The target was a DUF2963 domain-containing protein from Phytoplasma. Its site comprised a set of strands rich in aromatic residues and the adjoining loops, one of them markedly acidic. The binder was an antibody Fv, with heavy chain (HC) and light chain (LC) each numbered sequentially. The structures and outcomes described here were all computed, and none was measured experimentally.

Target sequence: MNYQKNTTTYYNIDGKTIYAIHEHDPDTLNFIKTTWFHKDGKTIDFITDYDPITEEPIKETHYNSDGTIKEEKTF

Starting design: VH: QVQLVQSGAEVKKPGSSVKVSCKASGGFFGPFFYHWVRQAPGQGLEWIGRIFAGLGRRNYNQKFKGRATITADKSTSTAYMELSSLRSEDTAVYYCARRVGYRGESTIYWGQGTLVTVSS VL: QIQLTQSPSSLSASVGDRVTITCSASSSYRYNYWYQQKPGKAPKAWIYYTNMLASGVPSRFSGSGSGTDYTLTISSLQPEDFATYYCQQFSSRTSTFGGGTKVEIK

Predicted starting complex, target first:
Amino acid sequence: MNYQKNTTTYYNIDGKTIYAIHEHDPDTLNFIKTTWFHKDGKTIDFITDYDPITEEPIKETHYNSDGTIKEEKTF
Amino acid sequence: QVQLVQSGAEVKKPGSSVKVSCKASGGFFGPFFYHWVRQAPGQGLEWIGRIFAGLGRRNYNQKFKGRATITADKSTSTAYMELSSLRSEDTAVYYCARRVGYRGESTIYWGQGTLVTVSS
Amino acid sequence: QIQLTQSPSSLSASVGDRVTITCSASSSYRYNYWYQQKPGKAPKAWIYYTNMLASGVPSRFSGSGSGTDYTLTISSLQPEDFATYYCQQFSSRTSTFGGGTKVEIK
Repeated sequence: MNYQKNTTTYYNIDGKTIYAIHEHDPDTLNFIKTTWFHKDGKTIDFITDYDPITEEPIKETHYNSDGTIKEEKTF
Repeated sequence: QVQLVQSGAEVKKPGSSVKVSCKASGGFFGPFFYHWVRQAPGQGLEWIGRIFAGLGRRNYNQKFKGRATITADKSTSTAYMELSSLRSEDTAVYYCARRVGYRGESTIYWGQGTLVTVSS
Repeated sequence: QIQLTQSPSSLSASVGDRVTITCSASSSYRYNYWYQQKPGKAPKAWIYYTNMLASGVPSRFSGSGSGTDYTLTISSLQPEDFATYYCQQFSSRTSTFGGGTKVEIK
């Protein structure tokens, strides 16, 4: 059973620090969201949500360092 | 900032194939769509297809299905478009482009274009 | 695939004129984009998501529309606006461009 094939992790040039995690539906492969990280590779900077039909970005949610929502931008 | 640098101009005979490269530099490669667009002399823009480089997912204009193949090589940060069974009407400038939906920006970076001439 | 028809195919206008370019579709779509292209150069992103100006685009440009009908408007035409303008739609993971509108300045 494969429980983790719905995400792709992207690393900075150092090969260690995460800059993004892209999530997609494991069956359809439709894009769900991309979580973008600050330089520390741990603190969420913003999240992009996608239109499941076109896969165009439709919303960005920006976060404060405490994890509360700073701003939402609908495209 | 990312720059898209394309391979040089090519002259091809009908019935052959061409493979155009698009090297991305100065930024991240994987979590983006790379598009291919062409423009015949004196004509408008025509969308060929796209690839999401990190997953290798592809979508094509129906007109080019069966003739166009779009690929990405993560190790070289390079996208490719191959067009087979070339005809004279395939003579065009071929552009790669990267759409950026990142940090509230929605813009597109274009390569410099690659002239492909198909003549007997 | 959705076919886009731009109107007019070309136009000539004076500096200061209001110019409107239309993009009509064979069926409804949600994401409308506009590009400016000058001779010998790659296209530039001009308007995205129907009404959002790309970075560096002058405020005399605006976009509007929904469904099958979209417009690009230049409120007061300037000499540097000489170019061809293309609309683009993106639906069902595929895309098409309109045929272009060439704007000539007298």

Each candidate was made from, and compared with, the best design so far, termed the template.

## Candidate 1: HC P31I

HC P31I, in CDR-H1, underperformed the template in silico and was discarded. The proline had rested against target Y10, Y19 and W36, whereas the isoleucine variant could not be placed with confidence. The compact ring may suit this aromatic patch better than a branched side chain.

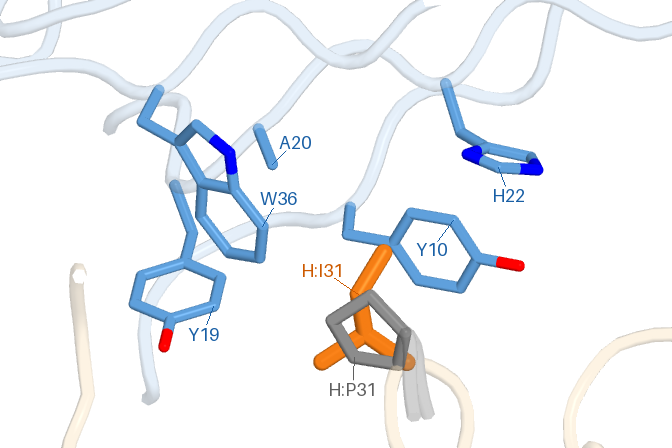
HC P31I near target Y10, Y19 and W36, with the old side chain gray, the new one orange and target residues blue. Each close-up shows one of several predicted models, with close polar atoms joined by dashes; the text goes by what most predictions agree on, which may be fewer bonds.

## Candidate 2: HC R103W

The CDR-H3 edit HC R103W performed on a par with the template and was not retained. Arginine had formed a salt bridge with target D45 and touched F46. Tryptophan kept the backbone hydrogen bond to target E60 but lay against E60, H62 and E71 to K73, perhaps offsetting the lost charge pair with broader packing.

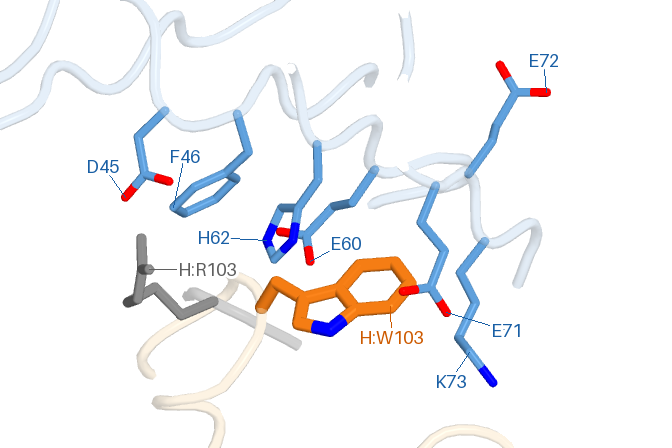
HC R103W with target D45, F46, E60, H62 and K73.

## Candidate 3: LC R93Y

With LC R93Y in CDR-L3, the design underperformed in silico and the template stood. Tyrosine preserved the hydrogen bond to target N30 but could not replace arginine's salt bridge with E55, suggesting that the charge mattered. LC Y31 also lost its hydrogen bond to target D51.

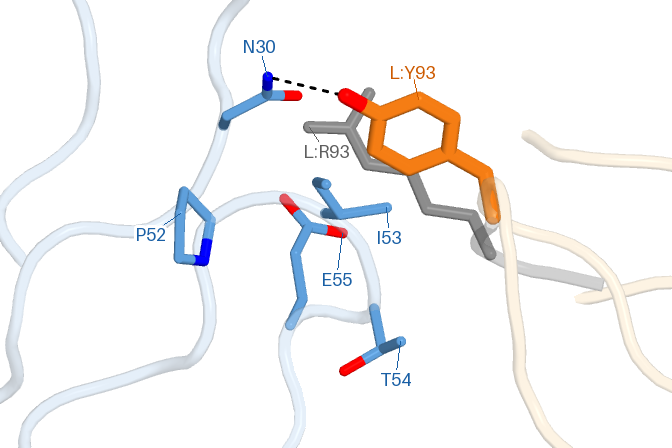
LC R93Y beside target N30, I53, T54 and E55.

## Candidate 4: HC R99K

HC R99K, in CDR-H3, made little difference and was not adopted. Both side chains formed a salt bridge with target E56, so lysine's amine appeared an adequate substitute for the guanidinium group.

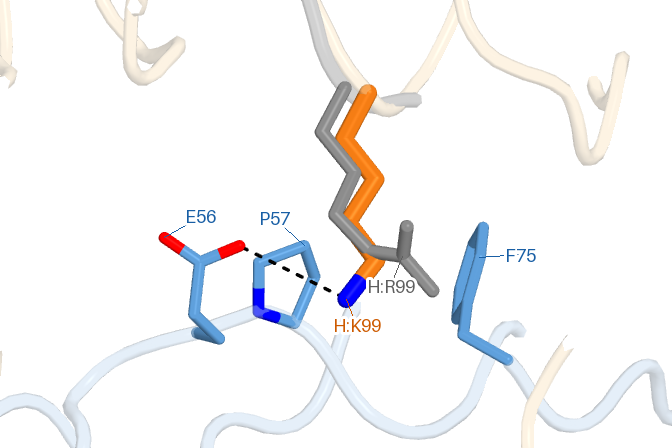
HC R99K near target E56, P57 and F75, with the old binder superposed on the new pose.

## Candidate 5: HC R99S

HC R99S underperformed by a wide margin in silico and was rejected. No reliable pose emerged, so its contacts could not be assessed. Serine is short and neutral, making loss of the salt bridge to target E56 a plausible cause.

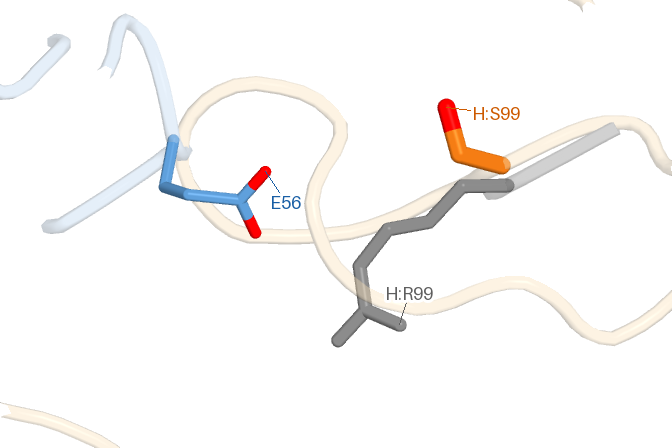
HC R99S and target E56, with the variant superposed on the earlier design's pose.

## Candidate 6: HC F28Y

The CDR-H1 edit HC F28Y outperformed the template in silico and was carried forward. Phenylalanine had contacted only target Y19. Tyrosine kept that contact, reached W36 and hydrogen-bonded to N12, although LC Y49 lost its bond to the target P57 backbone. The hydroxyl probably anchored the ring where the aromatic patch meets a polar loop residue.

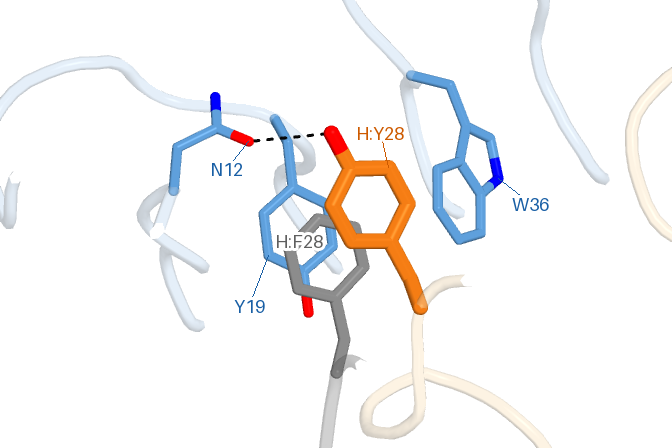
HC F28Y with target N12, Y19 and W36.

## Candidate 7: LC R93D

LC R93D underperformed the new template in silico and was dropped. Whereas arginine had engaged target N30, T54 and E55, aspartate made no persistent contact and may have been repelled by E55. Together with the tyrosine result, this pointed to a preference for positive charge.

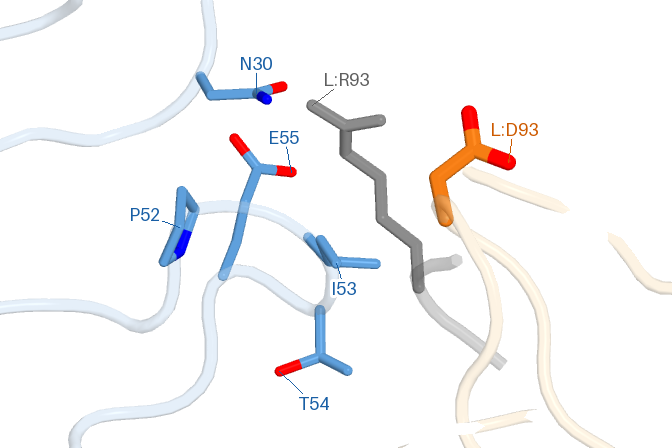
LC R93D beside target N30, T54 and E55.

## Candidate 8: HC R50Q

The candidate carrying HC R50Q, in CDR-H2, underperformed severely in silico and was set aside. In the template, arginine formed salt bridges with target E55 and E56 and a hydrogen bond to the T54 backbone. The shorter, neutral glutamine held none of these, and the pose shifted, moving HC Y102 from target F46 to F31 and Y50. The arginine therefore seemed to help position the antibody on the acidic loop.

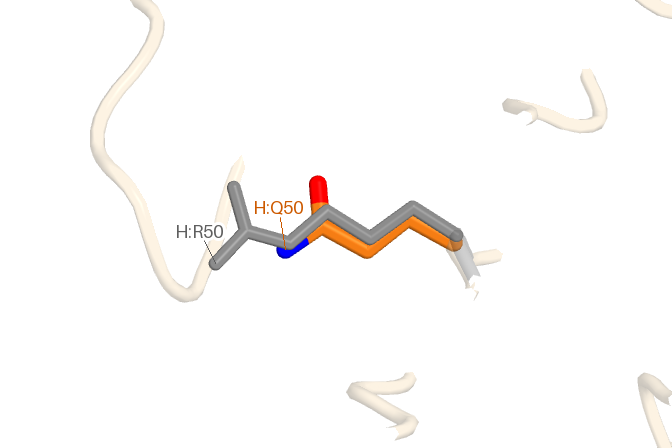
HC R50Q, with the old binder superposed on the new pose and no target residue near enough to be drawn.

## Candidate 9: HC F52W

HC F52W, in CDR-H2, roughly matched the template and did not replace it. Tryptophan retained phenylalanine's contacts with target H22 and F31, added H24 and L29, and hydrogen-bonded to Y10. These gains may have been cancelled nearby, as HC R50 lost its bonds to target T54 and E56, and HC L55 left target F31.

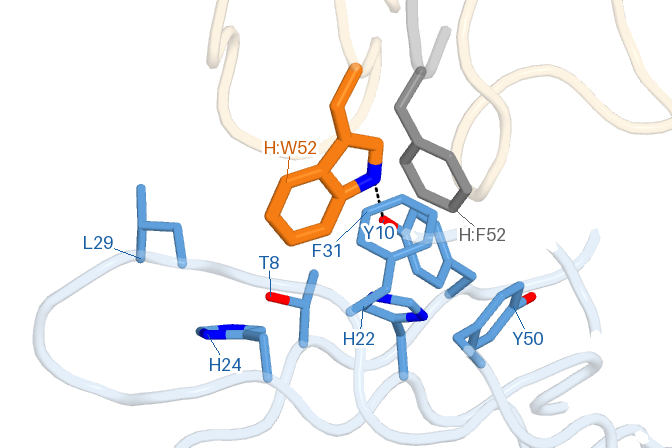
HC F52W among target Y10, H22, H24, L29 and F31.

## Candidate 10: LC Y48G

Performance was essentially unchanged by the framework edit LC Y48G, which was not kept. Tyrosine had only grazed target F75, and glycine made no lasting contact. Although some contacts rearranged elsewhere, this peripheral ring appeared dispensable.

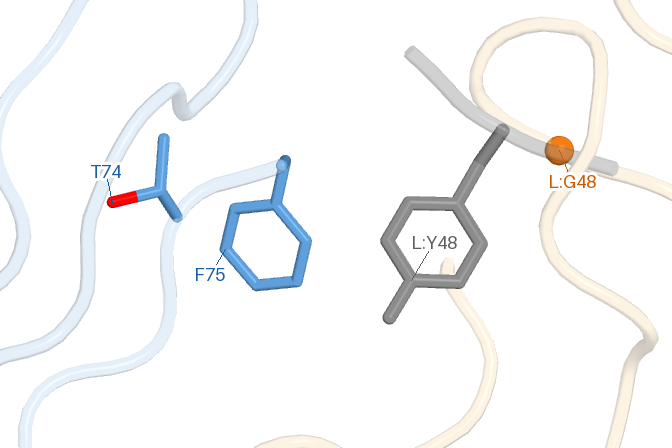
LC Y48G near target T74 and F75.

## Candidate 11: HC R99L

HC R99L greatly underperformed in silico, leaving the template in place. Arginine had lain against target E56 and formed a salt bridge with it, while leucine found no stable partner. Since lysine was tolerated but serine and leucine were not, charge seemed more important here than bulk.

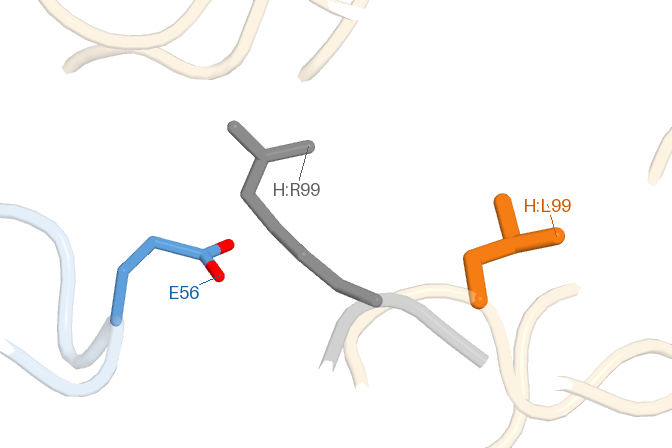
HC R99L with target E56.

## Candidate 12: HC R57K

With HC R57K in CDR-H2, the candidate outperformed in silico and became the template. Lysine kept the salt bridge with target E55 and exchanged a hydrogen bond to the L29 backbone for packing against F31. Its slimmer, flexible chain may have fitted better alongside that ring while still delivering the charge.

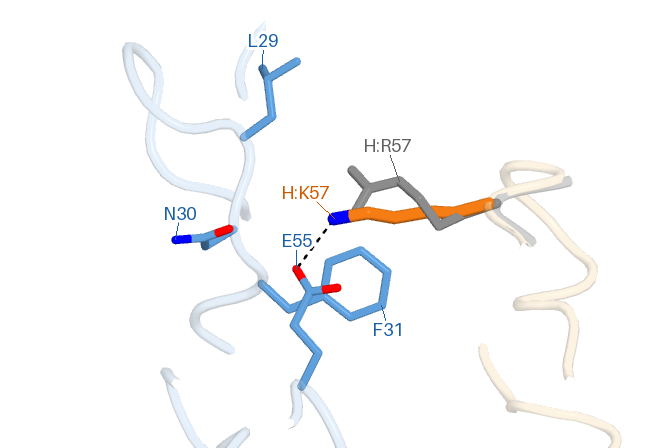
HC R57K with target L29, F31 and E55.

## Candidate 13: LC Y31F

LC Y31F, in CDR-L1, was comparable to the template and was not taken forward. Removing the hydroxyl cost the hydrogen bond to target D51, but the ring stayed against D51 and T54 and also met E56 and I58. Either the bond contributed little or the added packing compensated.

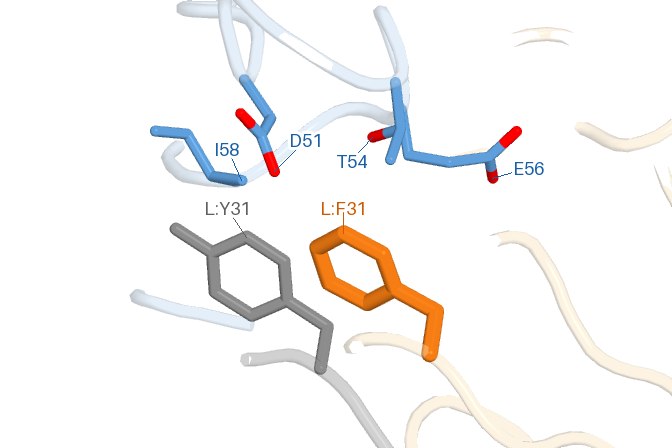
LC Y31F beside target D51, T54, E56 and I58.

## Candidate 14: HC P31I

Tried again on the current template, HC P31I underperformed heavily in silico and was discarded. Isoleucine touched target Y10 and W36 but lacked proline's contact with Y19. The neighboring HC F32 and F33 also lost target W36 and E55, respectively, suggesting that proline supported the shape of the loop.

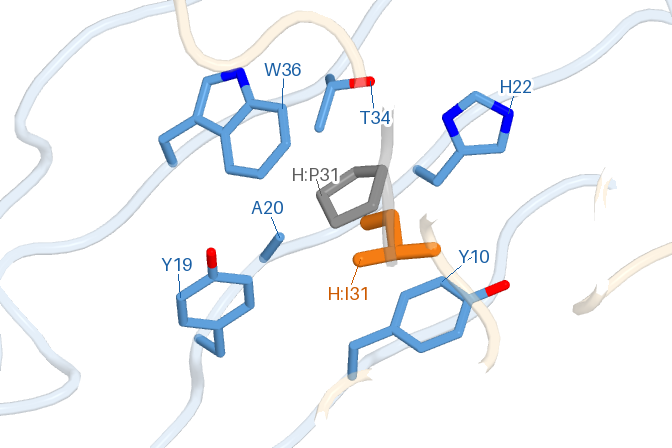
HC P31I among target Y10, Y19, H22 and W36.

## Candidate 15: HC G30D

The CDR-H1 edit HC G30D underperformed markedly in silico and was rejected. Glycine had only brushed target Y10 and Y19, whereas aspartate pressed against Y10. The contacts alone did not explain the decline. A carboxylate may be costly to bury beside aromatic rings, or the loop may need glycine's backbone freedom.

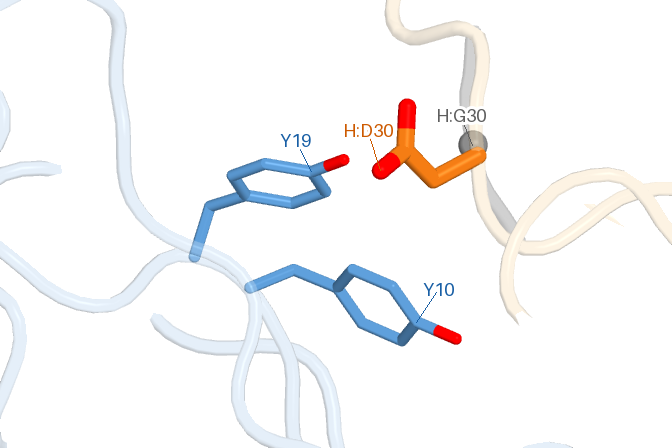
HC G30D near target Y10 and Y19.

## Candidate 16: HC F52T

HC F52T underperformed the template by a large margin in silico and was not retained. Threonine still touched target F31 but no longer reached H22, and HC R50 lost its bonds to target T54 and E56. The tolerated tryptophan variant had lost those same bonds, so the missing aromatic surface was the likelier cause.

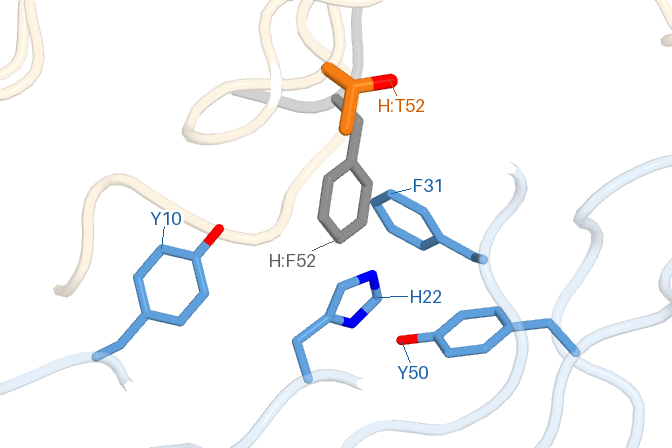
HC F52T with target Y10, H22, F31 and Y50.

## Candidate 17: HC L55Y

The candidate with HC L55Y, in CDR-H2, strongly underperformed in silico and was dropped. Leucine had nestled against target T8 and F31, while tyrosine made only a hydrogen bond to the L29 backbone. The salt bridge from HC R50 to target E56 and the hydrogen bond from HC G104 to target K73 also disappeared. The larger ring probably did not fit the space leucine had filled.

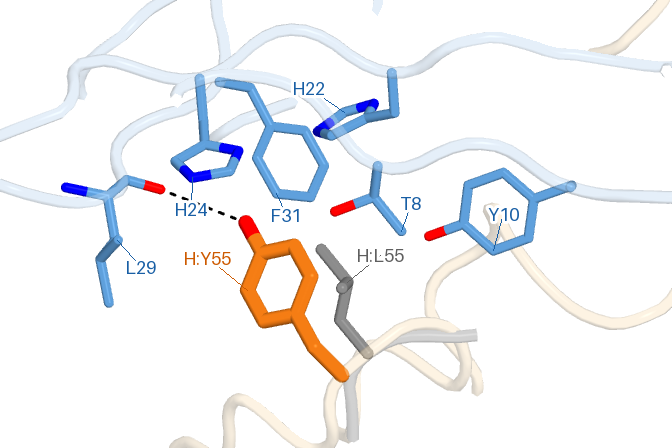
HC L55Y near target T8, H24, L29 and F31.

## The resulting design

The best design carried HC F28Y/R57K and far outperformed the starting design in silico. Its interface was predicted with moderate confidence.

Final design: VH: QVQLVQSGAEVKKPGSSVKVSCKASGGYFGPFFYHWVRQAPGQGLEWIGRIFAGLGKRNYNQKFKGRATITADKSTSTAYMELSSLRSEDTAVYYCARRVGYRGESTIYWGQGTLVTVSS VL: QIQLTQSPSSLSASVGDRVTITCSASSSYRYNYWYQQKPGKAPKAWIYYTNMLASGVPSRFSGSGSGTDYTLTISSLQPEDFATYYCQQFSSRTSTFGGGTKVEIK

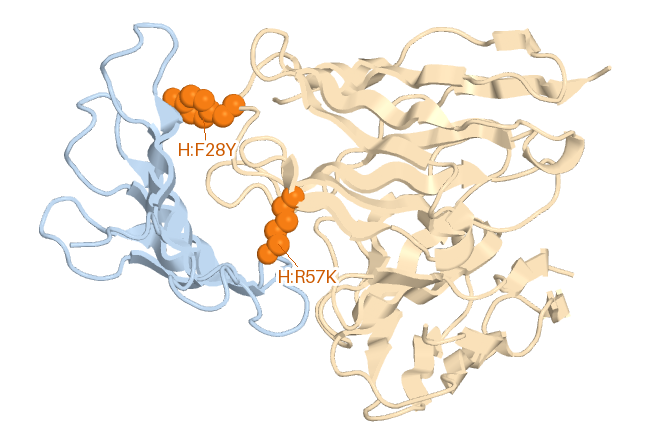
The final complex, with the target pale blue, the binder pale orange and side chains that differ from the start shown as orange spheres.

At the target's acidic loop, the predictions favored long, positively charged side chains: HC R50 and R99 facing E56, and HC K57 and LC R93 facing E55. Lysine served about as well as arginine at HC 99 and better at HC 57.

Over the target's aromatic surface, they favored tyrosine at HC 28, glycine at HC 30, proline at HC 31, an aromatic ring at HC 52 and leucine at HC 55. HC F32, F33 and Y102 and LC F90 also packed against the target but were never varied. HC 103, LC 31 and LC 48 each tolerated the one substitution tried.

The predictions argued against neutral or acidic replacements opposite target E55 and E56, against aspartate at HC 30 or isoleucine at HC 31, and against a small side chain at HC 52 or a bulky ring at HC 55.